# Side-chain requirements of a minibinder against a winged helix-turn-helix regulator

A phenylalanine projects from a helix of the target, a winged helix-turn-helix transcriptional regulator from Haloarculaceae, with aliphatic residues on one side and a loop of serine and arginine on the other. The starting design, a 78-residue minibinder, lays its second and third helices across this site.

Target sequence: MSDRATLSETDFSAEQIGDVSCEQIRSEGPTILELFEVLSRSRGLEVLAQFADEAGPWRFKELETQLSIPPNTLTRRLQELEEFGLLTREVRETVPPYVQYTATEGASELQPVLQYLYRWSMRKHGRSTDSTADKVNGNNEIEEQ

Starting binder sequence: SRREEALKAFKKAIEEIKELAKNATGEDKKIFNKMHNILVEALEEYEDDFKNNGDDDDYDNFILFLLAFFHLLLKLFS

Structure prediction before any mutation:
């Protein structure tokens, strides 16, 4: 309410959004390259995406079944994602014990960025087969015009 | 085919970053060399997965996503 009363361009921009400078990007560069490396592994992005709608917890066997992914590959991807800080791993002391994984807050904050890149890549290369909004927009232009 | 088109674009990206690394100095050269290595390893893993899985369109979408991520990184570092 009070922020709206002082709805000046400076208040909103300076406090809420902040500009990312080229200097900040260069100082953060090693982290984003490490993210790129982790997500570039075979099935790595797919494993992380499994946590997009439900952060977890997910058991190893559930992930293996949902992704139809070789268990050795899944093990490596989960370890890499955990080491980067996108997942946490918990051993449940049941009988028998089992391991489960949950997405961190950092992973949840990253999901919109990854979704934007995914959608952008599909539009850039003209292969949006499930982009109903894009197809509807095109049809709407024809029908609405 | 879509797979052939995606692979051609990926290999082109590998060559582009290789040339950028050759012409760069200092920290930029280290960054571009790392991006090059990441793309080369990704292509090798993708080709191994293709030999084992053959007909999965998800691999093509993955390659296109990596290209988008790569181009975003290029904008950030160039």
């Amino acid at each position: 309410m009070s922020d709206r009363a002082t709805l000046s361009e400076t208040d909103f921009s300076a406090e809420q959004i902040g500009d990312v400078s080229c200097e900040q990007i260069r100082s953060e560069g090693p982290t984003i390259l490490e993210l790129f490396e982790v997500l570039s592994r075979s099935r790595g992005l797919e494993v992380l995406a499994q946590f997009a709608d439900e952060a977890g917890p997910w058991r190893f066997k559930e992930l293996e079944t949902q992704l139809s992914i070789p268990p050795n590959t899944l093990t490596r991807r989960l370890q890499e994602l955990e080491e980067f800080g996108l997942l946490t791993r918990e051993v449940r002391e049941t009988v028998p014990p089992y391991v489960q994984y949950t997405a961190t807050e950092g992973a949840s904050e990253l999901q919109p960025v990854l979704q934007y890149l995914y959608r952008w890549s599909m539009r850039k290369h003209g292969r949006s087969t499930d982009s109903t909004a894009d197809k509807v927009n095109g049809n709407n232009e024809i029908e609405e015009q | 085919s879509r797979r052939e088109e995606a692979l051609k674009a990926f290999k082109k990206a590998i060559e582009e970053i290789k040339e950028l690394a050759k012409n760069a100095t200092g920290e930029d050269k280290k960054i571009f060399n790392k991006m090059h290595n990441i793309l080369v390893e990704a292509l090798e893993e993708y080709e191994d997965d293709f030999k084992n899985n053959g007909d999965d369109d998800d691999y093509d979408n993955f390659i296109l996503f990596l290209l988008a991520f790569f181009h975003l990184l290029l904008k950030l570092f160039s």

The phenylalanine, target F36, meets binder I38, L39, F69 and L73, while binder E45 and D49 reach the polar loop. Each candidate is made from the best design so far, called the reference, and compared with it. All structures and effects on binding described here are computed rather than measured.

## 1. A9->K

Judged against the reference, the A9->K candidate's predicted hold on the target is far looser. Binder A9, in helix 1, has no steady target contact, and the candidate cannot be placed reliably. Lost contacts do not explain this, although a long, charged side chain might disturb the binder's own packing.

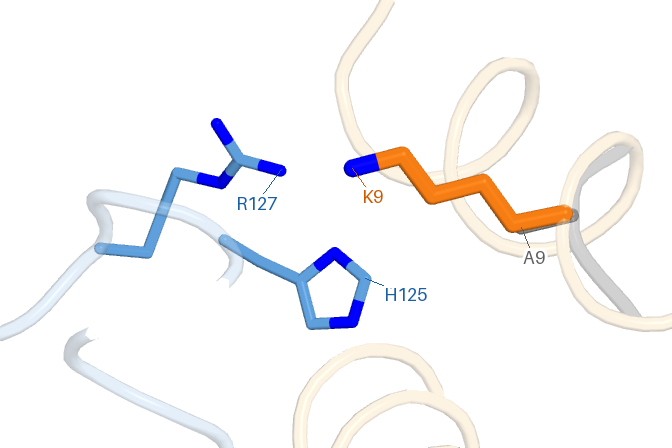
A9->K overlaid on the earlier pose, with the old side chain in gray, the new one in orange and target H125 and R127 in blue. Throughout, dashed lines are the polar contacts of just the one model drawn; some don't hold up in repeat predictions, and the text doesn't count them.

## 2. L73->N

Versus the reference, L73->N is predicted to bind much worse. Binder L73, in helix 3, rests against target I32 and F36, whereas asparagine yields no dependable complex. A polar amide probably gives up water here without finding hydrogen-bond partners in return.

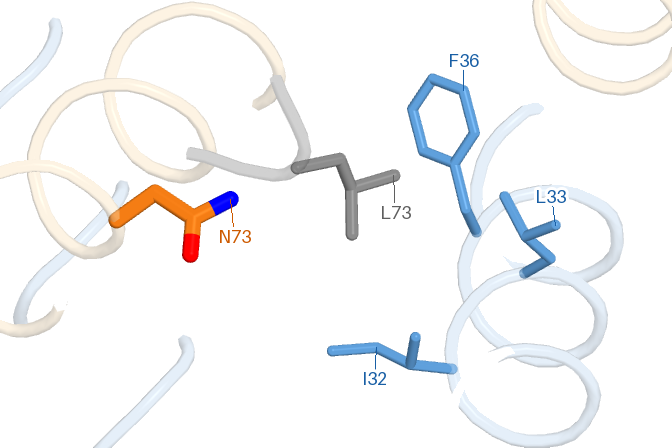
L73->N overlaid on the earlier pose, with target I32, L33 and F36.

## 3. L66->I and S78->E

With L66->I and S78->E, modelled binding is weaker than the reference's. Binder L66, in helix 3, touches target S40, while the terminal S78 has no lasting contact. The candidate's placement is uncertain. Isoleucine's branch near the backbone may fit poorly, but the two effects cannot be separated.

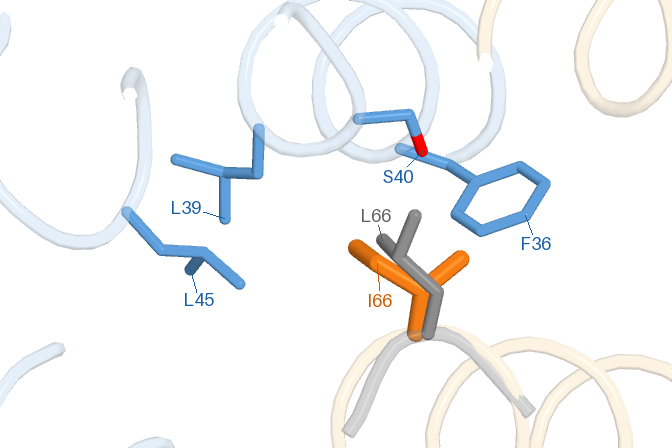
L66->I beside target F36, L39, S40 and L45.

## 4. E5->Q

The E5->Q candidate's computed hold is looser than that of the reference. This removes a negative charge from a helix 1 position without a regular target partner. No convincing complex emerges, and the contacts offer no explanation.

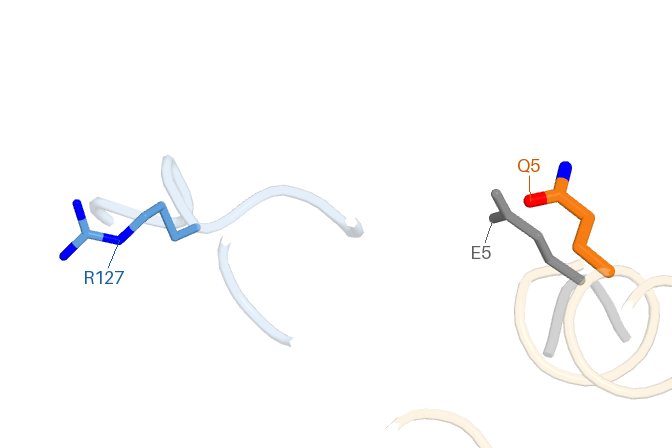
E5->Q shown with target R127.

## 5. E45->R

E45->R is expected to bind far worse than the reference. Binder E45, in helix 2, lies against target R41 and S42, forming a salt bridge with the former and a hydrogen bond to the latter's backbone. Arginine leaves the binding mode unresolved, plausibly because it turns attraction to R41 into repulsion.

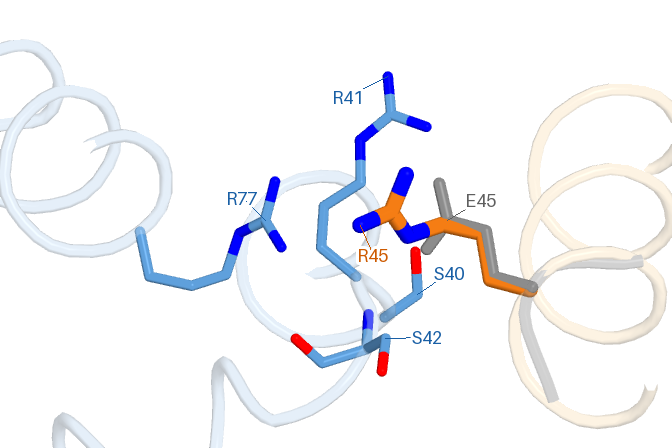
E45->R overlaid on the earlier pose, with target S40, R41, S42 and R77.

## 6. L72->Y

For L72->Y, predicted binding is weaker. Binder L72, in helix 3, only grazes target L117, and the tyrosine candidate has no trustworthy placement. This marginal position may lack room for an aromatic ring.

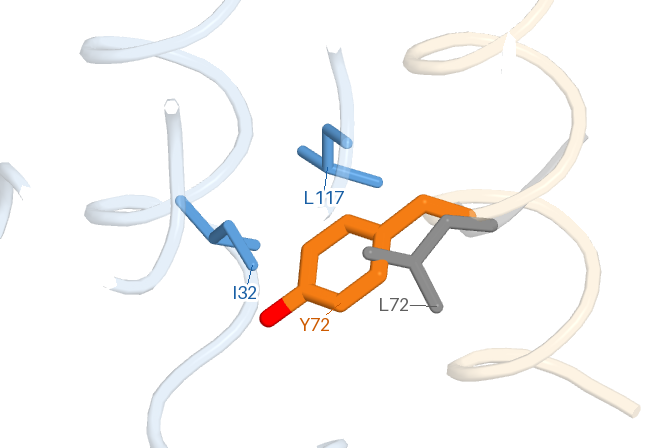
L72->Y overlaid on the earlier pose, with target I32 and L117.

## 7. F69->I

Judged against the reference, F69->I has a much looser modelled hold. Binder F69, in helix 3, nestles among target L35, F36 and L117, and with isoleucine the complex is poorly defined. Both side chains are hydrophobic, so the ring's reach and flat shape appear to matter.

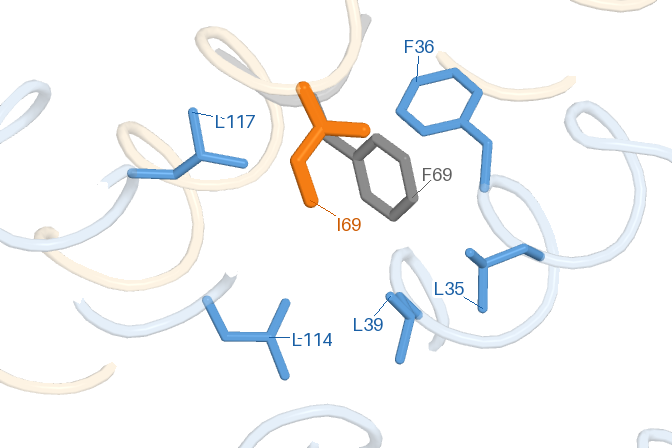
F69->I among target L35, F36, L39, L114 and L117.

## 8. L76->F

Versus the reference, L76->F is predicted to bind about equally well. Either side chain at this helix 3 position contacts target I25, although the pose shifts. The added bulk seems tolerated without benefit, and the starting design remains the reference.

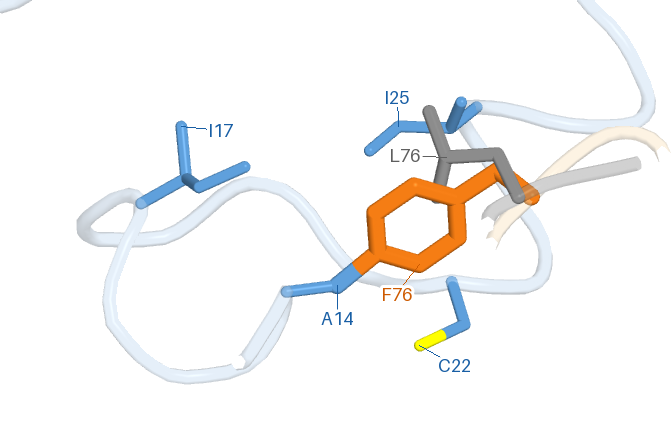
L76->F with target I17, C22 and I25, the old binder overlaid on the new pose.

## 9. K34->R

With K34->R, computed binding is stronger than the reference's. Like lysine, arginine at this helix 2 position leans on target L33 and forms a salt bridge with target E37. The pose shifts, and target R127 gains a hydrogen bond from binder N61 and packing from binder L64. The benefit may come from this repositioning or from the broader guanidinium group pairing with E37. This candidate becomes the reference.

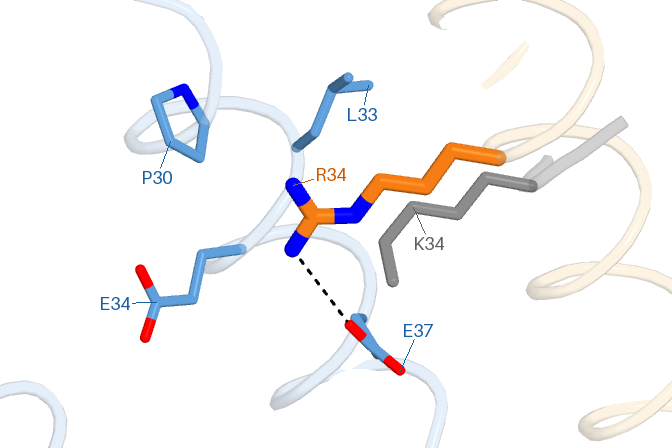
K34->R beside target P30, L33, E34 and E37.

## 10. A24->S and N61->E

Together, A24->S and N61->E loosen the predicted hold. Binder A24 occupies a loop without steady target contact, while N61, in helix 3, touches target M122 and hydrogen-bonds to target R127. The candidate cannot be positioned with confidence. Replacing the neutral amide is a plausible cause, but neither substitution is tested alone.

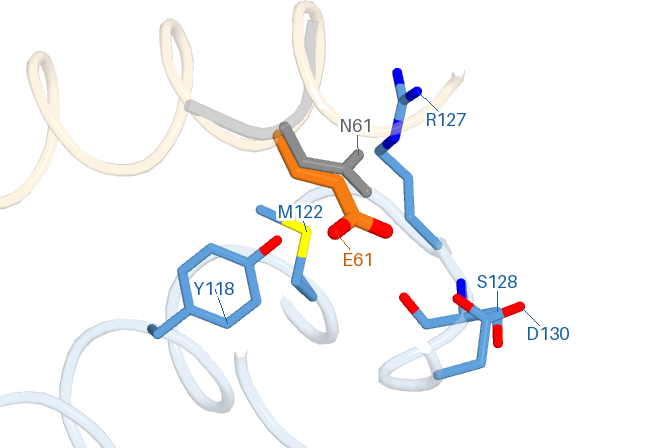
N61->E overlaid on the earlier pose, with target Y118, M122, R127 and D130.

## 11. Y59->E

Y59->E is expected to bind worse than the reference. Binder Y59, in helix 3, lies against target R43, but glutamate makes no stable contact despite its complementary charge. Binder E45 also loses its packing against target R41, and binder R2 and N61 lose their interactions with target R127. An aromatic face apparently suits R43 better than a shorter acidic side chain does.

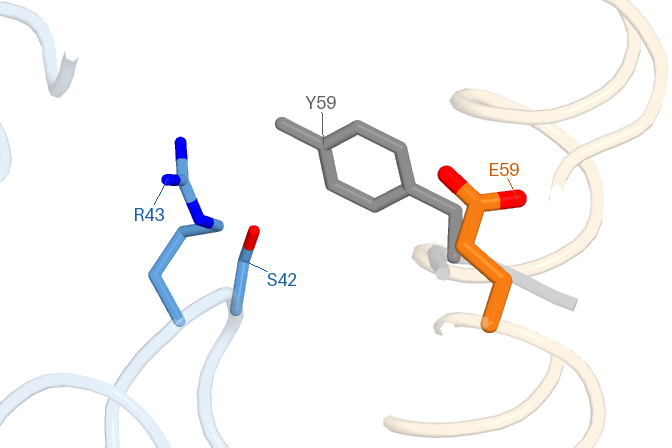
Y59->E beside target S42 and R43.

## 12. L64->Y

For L64->Y, modelled binding is far stronger. Binder L64, in helix 3, touches target M122, H125 and R127, whereas tyrosine keeps only H125. Elsewhere, binder N61 gains a hydrogen bond to target Y118, and binder A68 and F77 settle against target L117 and G29, respectively. Binder R2 and N61 release target R127. Pairing the tyrosine and histidine rings may seat the whole helix more favorably. This candidate becomes the reference, retaining R34.

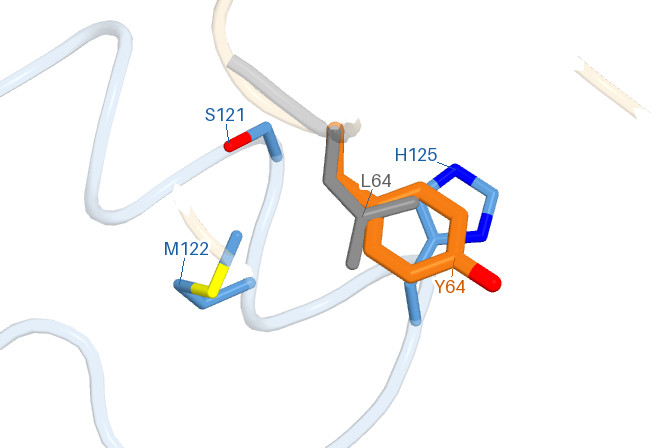
L64->Y with target S121, M122 and H125, the old binder overlaid on the new pose.

## 13. E16->R

Judged against the reference, the E16->R candidate's computed hold is looser. Neither residue at this helix 1 position steadily engages the target, so the effect is presumably indirect. Binder R2 regains target R127, while binder F70 and L76 lose their packing against target F36 and I25, respectively.

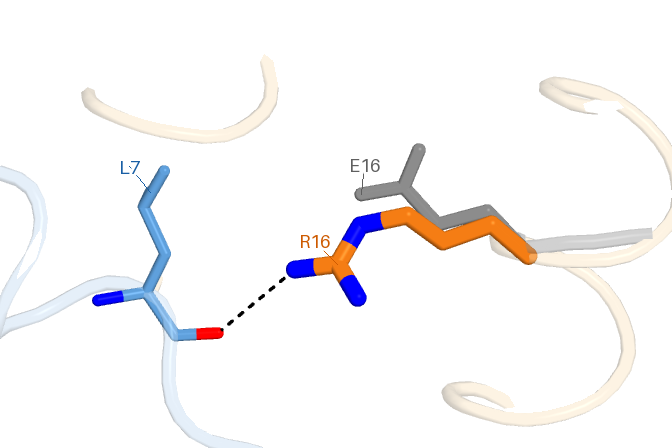
E16->R with target L7, the old binder overlaid on the new pose.

## 14. A42->L

Versus the reference, A42->L is predicted to bind much worse. Binder A42, in helix 2, just brushes target S40, and leucine produces no reliable arrangement. The space is probably too tight for a large side chain.

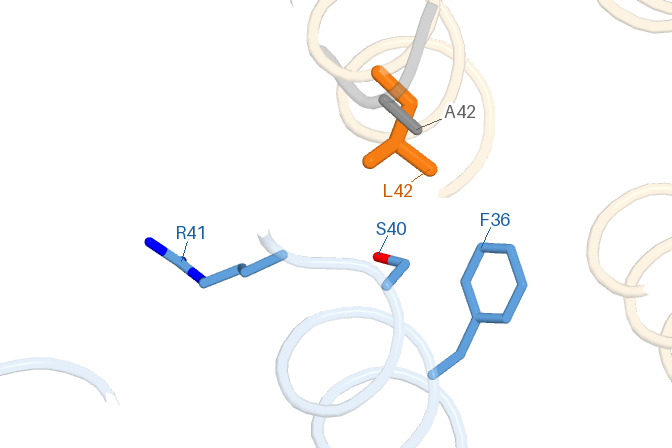
A42->L beside target F36, S40 and R41.

## 15. L39->F

With L39->F, expected binding is far weaker. Binder L39, in helix 2, sits against target F36, and the phenylalanine candidate finds no well-defined position. Aromatic rings can pair favorably, but here another ring may crowd the side chains already around F36.

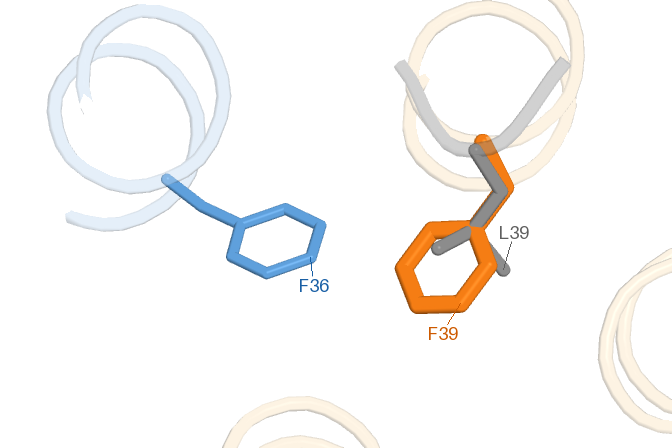
L39->F beside target F36.

## 16. N61->F

The N61->F candidate's modelled hold is looser than that of the reference. Binder N61 contacts target Y118 and M122 and hydrogen-bonds to Y118. Phenylalanine keeps M122 and reaches target H125 and R127, but gives up Y118. Binder D28 also loses a salt bridge with target R26, and binder A68 parts from target L117. The new packing seemingly fails to replace what the small amide provides.

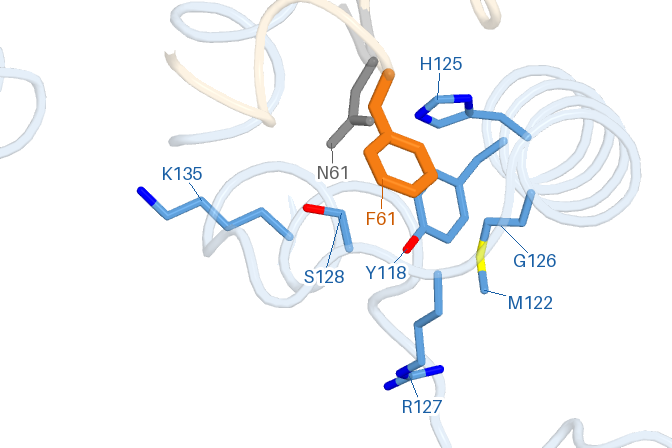
N61->F among target Y118, M122, H125 and R127.

## 17. F70->V

F70->V is computed to bind far worse than the reference. Both residues at this helix 3 position touch target F36, and binder R2 gains contact with target R127, so the contacts alone do not account for the decline. Valine may cover F36 less fully or support the binder's core less well.

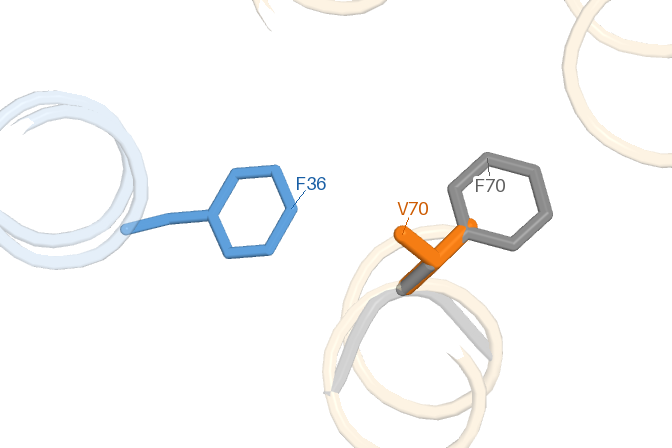
F70->V beside target F36.

## 18. A42->S and F65->V

With A42->S and F65->V, predicted binding is stronger than the reference's. Where alanine only skims target S40, binder S42 packs against it and hydrogen-bonds to its backbone. In helix 3, V65 keeps phenylalanine's contacts with target L45 and Y118 but drops L114 and L117. Binder F62 trades target S40 for E46 and A49, and binder L66 gains target L45. Binder E45 stops packing against target S42, and binder N61 loses its hydrogen bond to target Y118. The added hydroxyl, the repacking or both could be responsible, and the two substitutions are kept together.

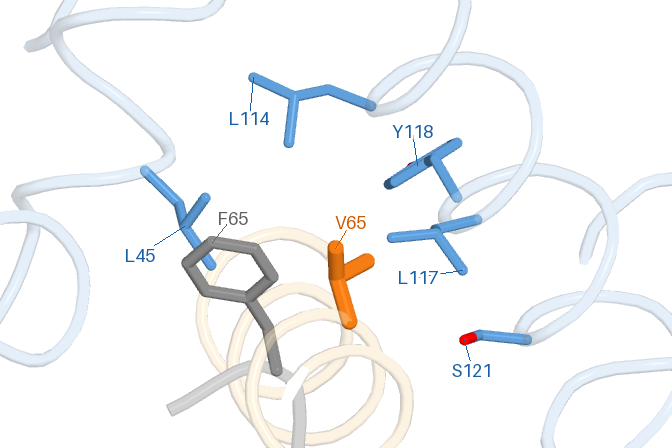
F65->V among target L45, L114, L117 and Y118.

## The resulting design and the target's preferences

The best design combines K34->R, A42->S, L64->Y and F65->V, and is predicted to bind far better than the starting design, with a confidently modelled interface.

Final binder sequence: SRREEALKAFKKAIEEIKELAKNATGEDKKIFNRMHNILVESLEEYEDDFKNNGDDDDYDNFIYVLLAFFHLLLKLFS

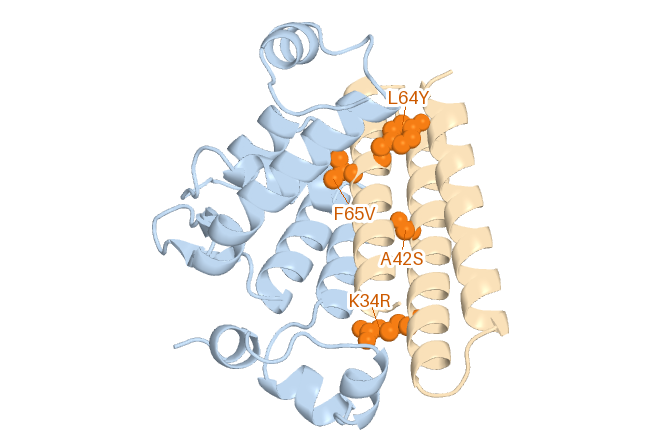
The final complex, with the target in pale blue, the binder in pale orange and the substituted side chains as orange spheres.

The predictions favor a closely fitted hydrophobic surface around target F36, built from binder I38, L39, L66, F69, F70 and L73. They prefer phenylalanine at binder positions 69 and 70 and leucine at 39 and 73.

Along the polar loop, they favor binder E45 facing target R41 and R77, tyrosine at 59 against target R43, and a small residue at 42. Elsewhere they prefer arginine at binder position 34 opposite target E37, tyrosine at 64 against target H125, and asparagine over phenylalanine at 61. Serine at 42 and valine at 65 are supported only as a pair.

On the binder, the predictions argue against added bulk at 39, 42 or 72, smaller branched residues at 69 or 70, a polar residue at 73, positive charge at 45 and negative charge at 59. They also favor keeping E5, A9 and E16 over the replacements tried, even though these helix 1 residues have no steady contact with the target.